Side-chain changes in a minibinder against a bacterial DUF4399 domain-containing protein

The surface that the binder covered on its target, a bacterial DUF4399 domain-containing protein, consisted mostly of loops, with a short stretch of strand. It offered methionines, histidines, exposed backbone and scattered charges.

Target sequence: MIKANSLLFASALLLSPLLHAAEHDSKTDMASKAPENTKLYIISPKDGEKVPQTFTVKFGLSGMGVAPAGVELENTGHHHLLIDVDKLPDMSKPLPASKNIIHFGGGQTETQVTLPPGKHTLQLVLGNYMHVPHKNPVMSKKITVEVE

Starting binder, a helical design of 63 residues: QNPEEPTEFELKVYAEMKEILAEVAANGGKPDAEAAKLFSEHDIEIMREYVAYMDEAIEAQQQ

Computed backbone of the complex, before any changes:
Amino acid sequence: MIKANSLLFASALLLSPLLHAAEHDSKTDMASKAPENTKLYIISPKDGEKVPQTFTVKFGLSGMGVAPAGVELENTGHHHLLIDVDKLPDMSKPLPASKNIIHFGGGQTETQVTLPPGKHTLQLVLGNYMHVPHKNPVMSKKITVEVE
Amino acid sequence: QNPEEPTEFELKVYAEMKEILAEVAANGGKPDAEAAKLFSEHDIEIMREYVAYMDEAIEAQQQ
Repeated sequence: MIKANSLLFASALLLSPLLHAAEHDSKTDMASKAPENTKLYIISPKDGEKVPQTFTVKFGLSGMGVAPAGVELENTGHHHLLIDVDKLPDMSKPLPASKNIIHFGGGQTETQVTLPPGKHTLQLVLGNYMHVPHKNPVMSKKITVEVE
Repeated sequence: QNPEEPTEFELKVYAEMKEILAEVAANGGKPDAEAAKLFSEHDIEIMREYVAYMDEAIEAQQQ
């Protein structure tokens, strides 16, 4: 029981986005669920496309909105680009940030990528405001590009 | 490898979650009866994971 700071705890919750989320849902569920008809896809490049070493990847999303990381809004998320990822990371936690998993927490819908010549795979994963994939994960098909 | 710079919104959520987790820690690692009305133990674990992620992201910005 949190006796010494109960009033302070309640006051902090009244002023916070977390309290707003809790009041909207009678019991908080911090694991997010996406609408079943949500689609995530790579607009360009196409699967099998030959691309220069620096090229633009354009992200698509339908059935949900794009919001910045840290903004809790129902039916929103932001893009993560997986480059040359064979095994998905733990989808129950915030996606790690690395050279192979790039976060677009500003709500960006495209990026330039520079890769060495050869075949590379690209895939998108949608994450909620905490960078955690939705429970029914929203992922694009994995495509292969030929970098020249 | 450097995580993307946290947004101002993320920093606010991080601060709020740290406060909640500090109260949970003072209560033996579990939410008290009032906090349990708002957050399950699963929600608390998600908060721990997010705070850990944010600690790393903030450290990466503080060369």

No experiment stood behind these structures or binding outcomes; all were predictions. Each mutant was made from the best design so far, called the incumbent, and compared with it.

1. When the binder underwent E to R at position 16 and A to F at position 36, its complex with the target was predicted to form far less readily. Binder E16, in the first helix, had rested against target S16, while A36, in the second, had grazed target K27. The mutant could not be placed reliably on the target, so contacts could not show whether reversed charge or added bulk was responsible.

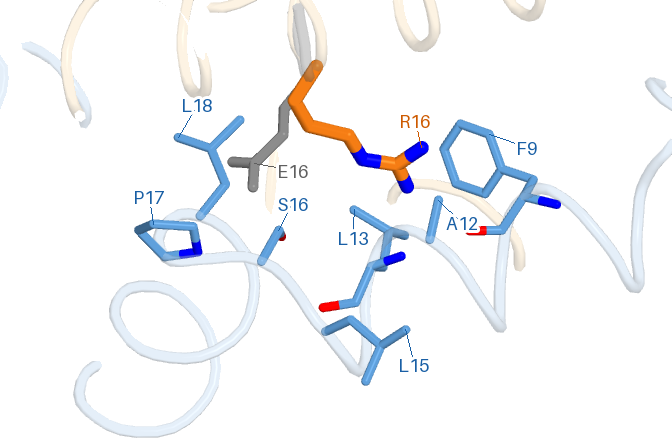
E to R at position 16 is shown near target S16, P17 and L18, with the old side chain gray, the new one orange and target residues blue. In every panel, a dashed line is a polar contact in that particular model; some don't hold up in repeat predictions, and the text doesn't count them.

2. When Y to F at position 50 was introduced, predicted binding improved. In the third helix, the tyrosine had lain against target M130; the phenylalanine reached target H131 as well. The binder shifted, giving up some contacts while bringing its F39 to target M30, its H42 to target S92 and its E45 into a salt bridge with target K93. Removing the hydroxyl probably let the ring settle without burying a polar group. This mutant became the incumbent.

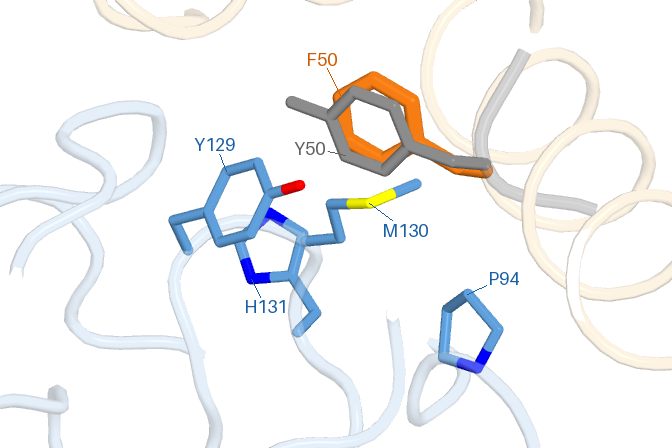
Y to F at position 50 is shown with target P94, Y129, M130 and H131.

3. The changes evaluated next were N to P at position 2 and D to N at position 43, and the result was a far looser predicted binder. Binder N2 had lacked a steady partner, whereas D43, in the third helix, had touched target M30 and hydrogen-bonded to its backbone. Neutralizing a charge near target D29 might have seemed helpful, but no dependable complex emerged, and neither change could be blamed alone.

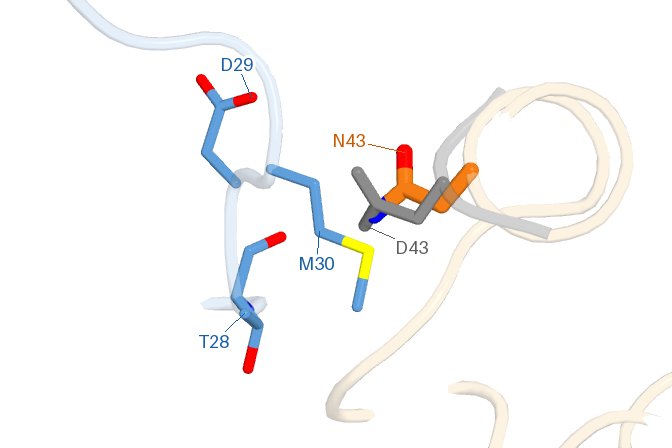
D to N at position 43 is shown with target T28, D29 and M30.

4. The prediction for E to Q at position 23 was that it left binding about unchanged. In the first helix, the glutamate had hydrogen-bonded to target S6; after a shift of the binder, the glutamine leaned on target F9. Neither the charge nor that bond seemed essential, and the incumbent stayed.

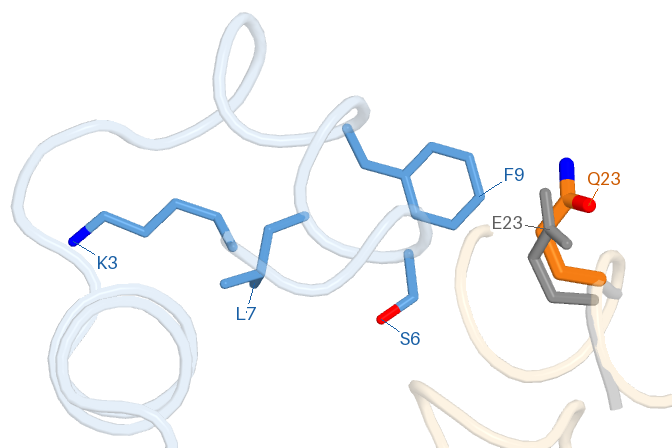
E to Q at position 23 is shown with target S6 and F9.

5. Under F to Y at position 39 and H to K at position 42, computed affinity hardly moved. Binder F39, in a loop, had met target T28 and M30, and binder H42 had met target S92. In the shifted complex neither replacement had a steady partner, and the salt bridge from binder E45 disappeared. Gains elsewhere, including a hydrogen bond from binder Y53 to target H131, may have compensated. The pair was not kept.

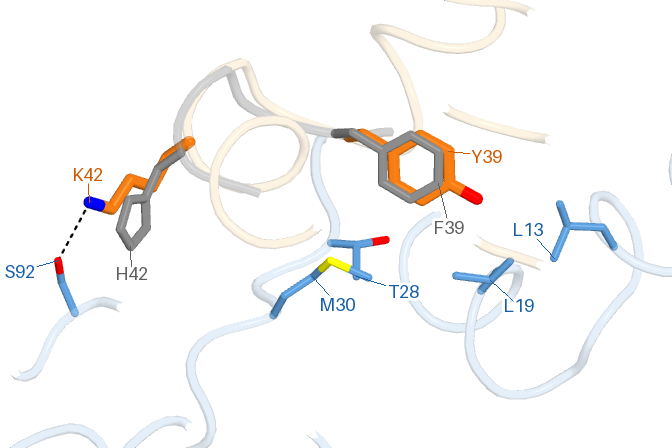
F to Y at position 39 and H to K at position 42 are shown with target T28, M30 and S92.

6. Once the binder underwent D to Q at position 32, the complex was expected to form less readily. Neither side chain at this loop position held the target steadily. Binder H42 and E45 lost their partners, target S92 and K93, but mutant 5 had tolerated those losses, so the contacts did not explain the decline.

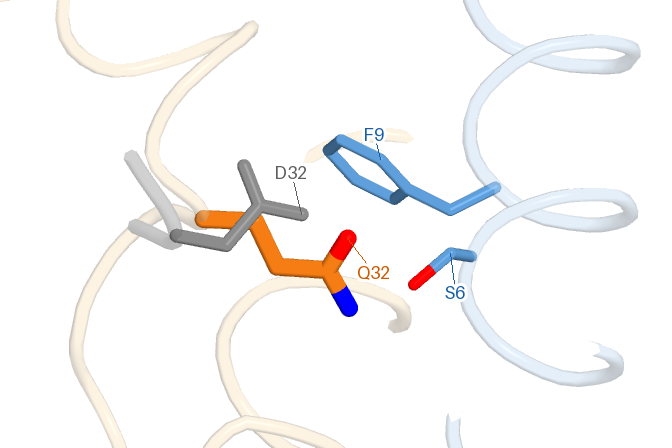
D to Q at position 32 is shown with target S6 and F9.

7. When E to D at position 19 and E to Y at position 34 entered the incumbent, modelled binding held steady. The glutamates had only brushed target S6 and M1, respectively, and their replacements made no lasting contact. Both positions appeared peripheral, and the changes were not carried forward.

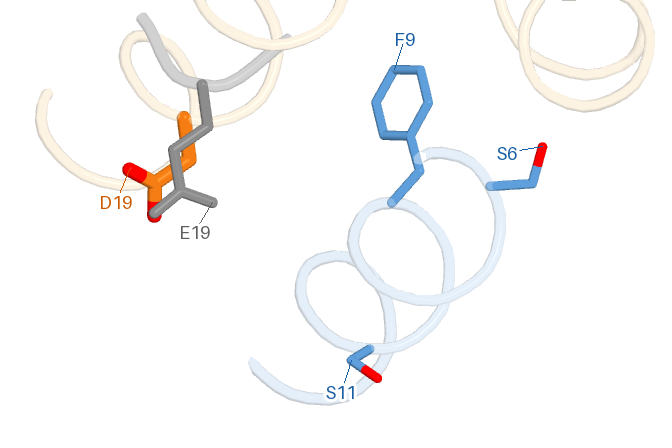
E to D at position 19 is shown with target S6, F9 and S11.

8. Evaluation of I to A at position 46 gave a far looser predicted binder than the incumbent. From the third helix, the isoleucine had touched both target M30 and M130; with alanine, no trustworthy binding arrangement was found. A branched hydrocarbon fits well against flexible methionines, and a lone methyl group was probably too small to fill that space.

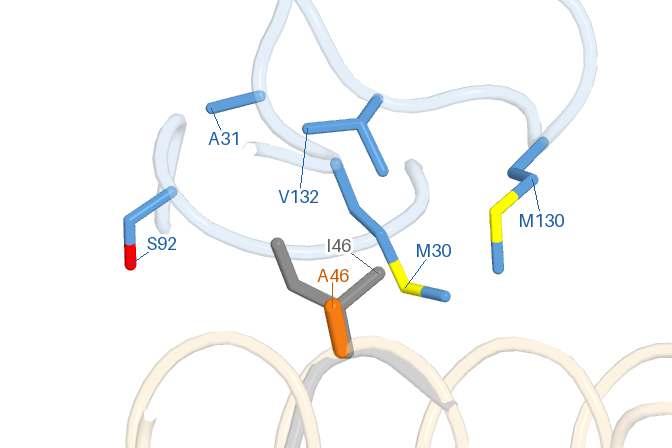
I to A at position 46 is shown with target M30, M130 and V132.

9. The forecast for E to T at position 19 with Y to T at position 53 was greatly weakened binding. Binder Y53, in the third helix, had lain against target H103 and H131 and hydrogen-bonded to H103. Neither threonine engaged the target steadily, and the binder shifted. Since position 19 had made little contact, loss of the tyrosine was the likelier cause, though this pair did not isolate it.

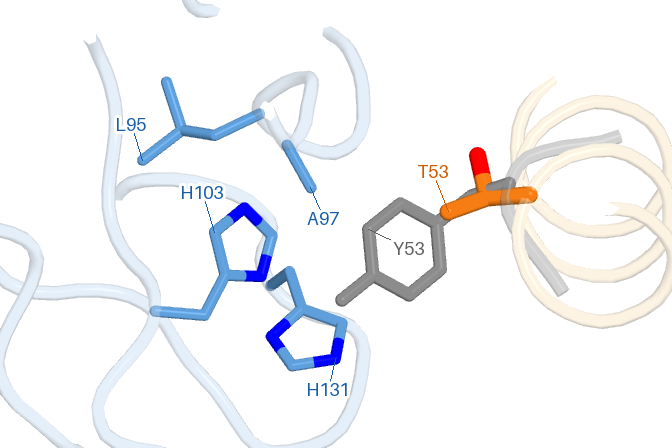
Y to T at position 53 is shown with target H103 and H131.

10. Under L to K at position 38 and F to Y at position 39, predicted affinity moved upward. Binder K38, ending the second helix, still hydrogen-bonded through its backbone to target T28, but lacked the leucine's backbone-to-backbone bond there and its contact with target A21. Binder Y39 sat against target T28 and M30, as phenylalanine had. More polar side chains may have suited a partly exposed edge, although the contacts gave no clear explanation and neither change was tested alone. This mutant became the incumbent, with F50 retained.

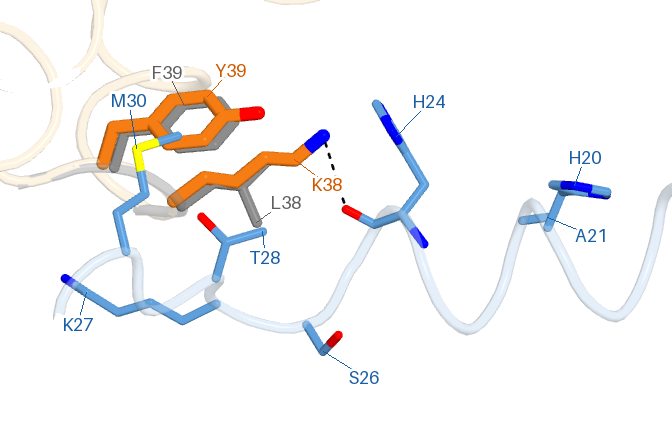
L to K at position 38 and F to Y at position 39 are shown with target A21, T28 and M30.

11. When the binder underwent E to D at position 10 and Y to L at position 53, the complex was predicted to form far less readily. Like the glutamate, binder D10 touched target A69 and hydrogen-bonded to target H131. Binder L53 still met target H103 and H131, but without an aromatic ring or the hydrogen bond to H103. Nonpolar contact alone was perhaps insufficient there, though the shorter acid could also have contributed.

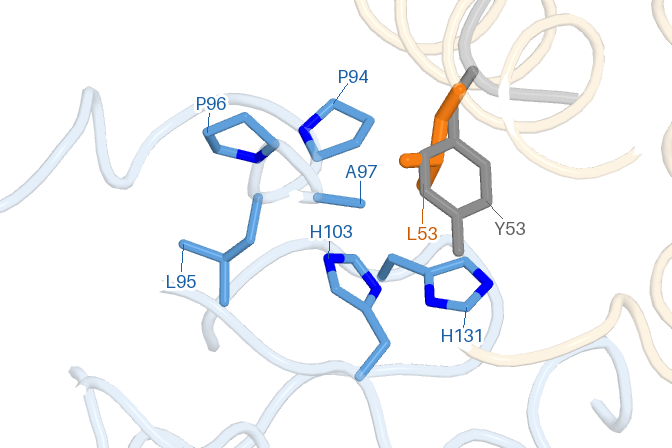
Y to L at position 53 is shown with target P94, H103 and H131.

12. When D to E at position 43 was introduced, computed binding declined. The aspartate had touched target M30 while lying near the like charge of target D29. The glutamate touched both and hydrogen-bonded to their backbones, so the contacts alone did not explain the result. Holding a longer, more flexible acid beside another acid may have cost more than those bonds returned.

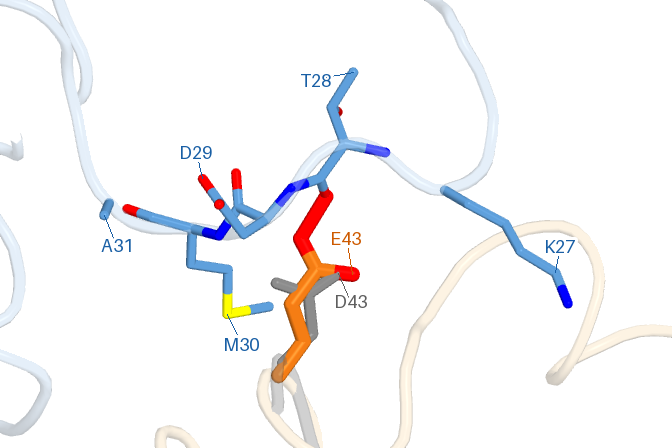
D to E at position 43 is shown with target T28, D29 and M30.

13. Next came Y to R at position 53, and the resulting binder was predicted to be far looser. The tyrosine's contacts with target H103 and H131 gave way to a complex too uncertain to interpret. This change isolated position 53: length and hydrogen-bond donors apparently could not replace a neutral ring bearing a hydroxyl, consistent with the threonine and leucine mutants.

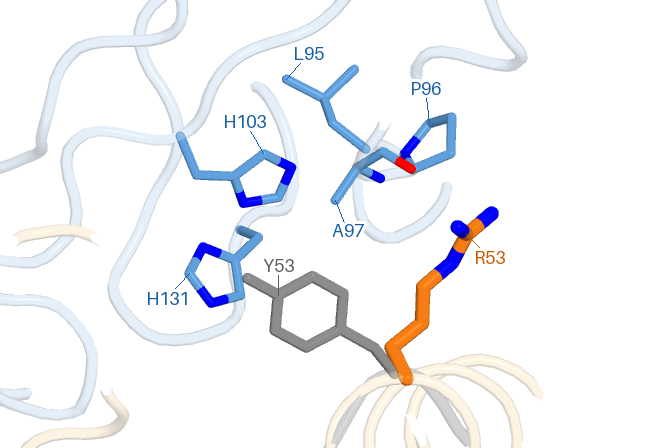
Y to R at position 53 is shown with target A97, H103 and H131.

14. The prediction was that E to M at position 10 greatly weakened binding. In the first helix, methionine kept the contact with target A69 and spread onto G70, M130 and H131, but lost the hydrogen bond to H131. The binder shifted, and its P3, E4 and H42 parted from target A97, F104 and S92, respectively. The glutamate's polar bond had probably helped to position the binder in a way that broader packing could not.

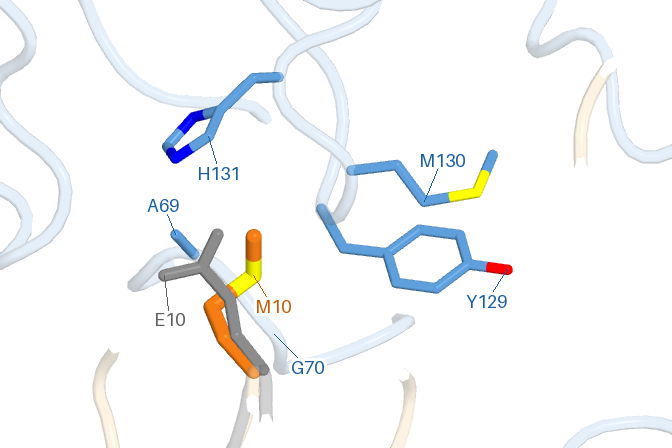
E to M at position 10 is shown with target A69, G70, M130 and H131.

15. Under E to Q at position 4 and F to Y at position 50, modelled affinity moved downward. Binder E4, in the opening loop, had hydrogen-bonded to the backbone of target G105; glutamine bonded instead to that of target S98 and I101. Binder Y50 kept target M130 but exchanged H131 for P94. The decline agreed with the preference for phenylalanine in mutant 2, leaving the effect of position 4 unresolved.

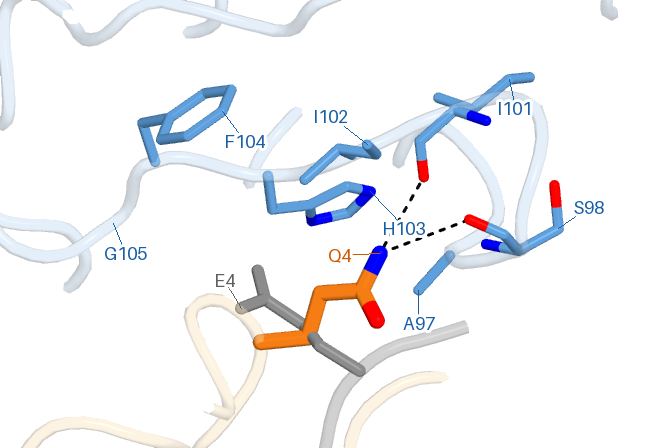
E to Q at position 4 is shown with target S98, I101, H103 and G105.

16. After the binder underwent E to G at position 49, the complex was expected to form about as readily. The glutamate, in the third helix, had rested on target K93 and P94 and formed a salt bridge with K93; glycine merely skimmed P94. Exposed salt bridges often contribute little because water competes for both charges, and new contacts from binder D43 to target T28 and binder I46 to target V132 may have offset any loss. The incumbent stayed.

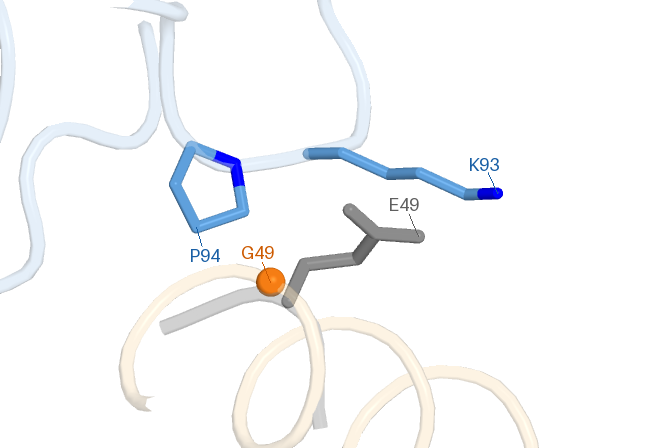
E to G at position 49 is shown with target K93 and P94.

17. When F to G at position 9 and E to L at position 49 were introduced, predicted binding held steady. Binder F9, in the first helix, had covered target P68, G70 and V71, whereas glycine scarcely reached that loop. Binder L49 remained against target K93 and P94 without the salt bridge. The ring seemed dispensable, unless the leucine or the new contact between binder I46 and target V132 masked its loss. Neither change was kept.

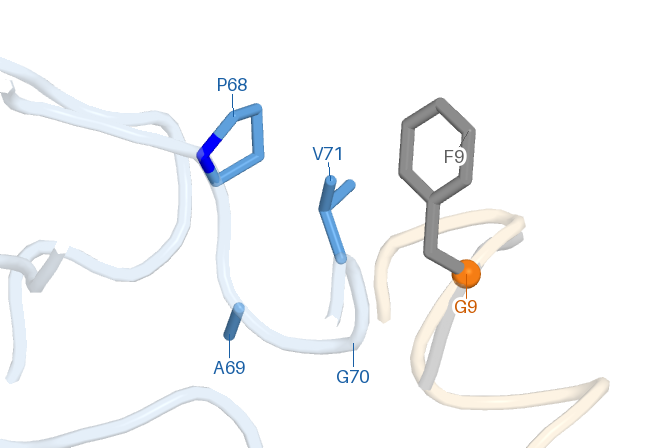
F to G at position 9 is shown with target P68, A69, G70 and V71.

The best design overall was mutant 10, which was predicted to bind better than the start and had a confidently modelled interface. It carried L to K at position 38, F to Y at position 39 and Y to F at position 50.

Final binder: QNPEEPTEFELKVYAEMKEILAEVAANGGKPDAEAAKKYSEHDIEIMREFVAYMDEAIEAQQQ

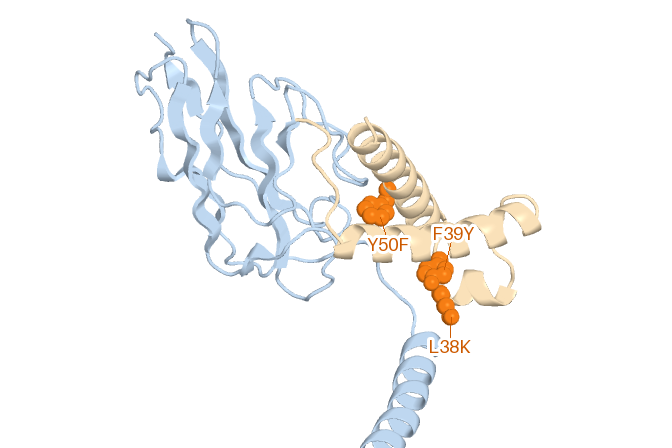
The whole final complex is shown with the target pale blue, the binder pale orange and side chains that differ from the start as orange spheres.

The predictions favored a binder whose third helix fitted the target's methionines and histidines: a substantial hydrophobic side chain, isoleucine, at position 46 against target M30 and M130; phenylalanine at 50 against target M130 and H131; and tyrosine at 53 against target H103 and H131, hydrogen-bonding to H103. They also favored glutamate at binder position 10 for its bond to target H131, aspartate at 32 and 43, and K38 with Y39 as a pair beside target T28. Binder positions 9, 19, 23, 34 and 49 tolerated changes, some tested only in pairs. The predictions argued against shrinking binder I46, replacing Y53, lengthening D43 or exchanging E10 for methionine, even where the new side chain touched more of the target.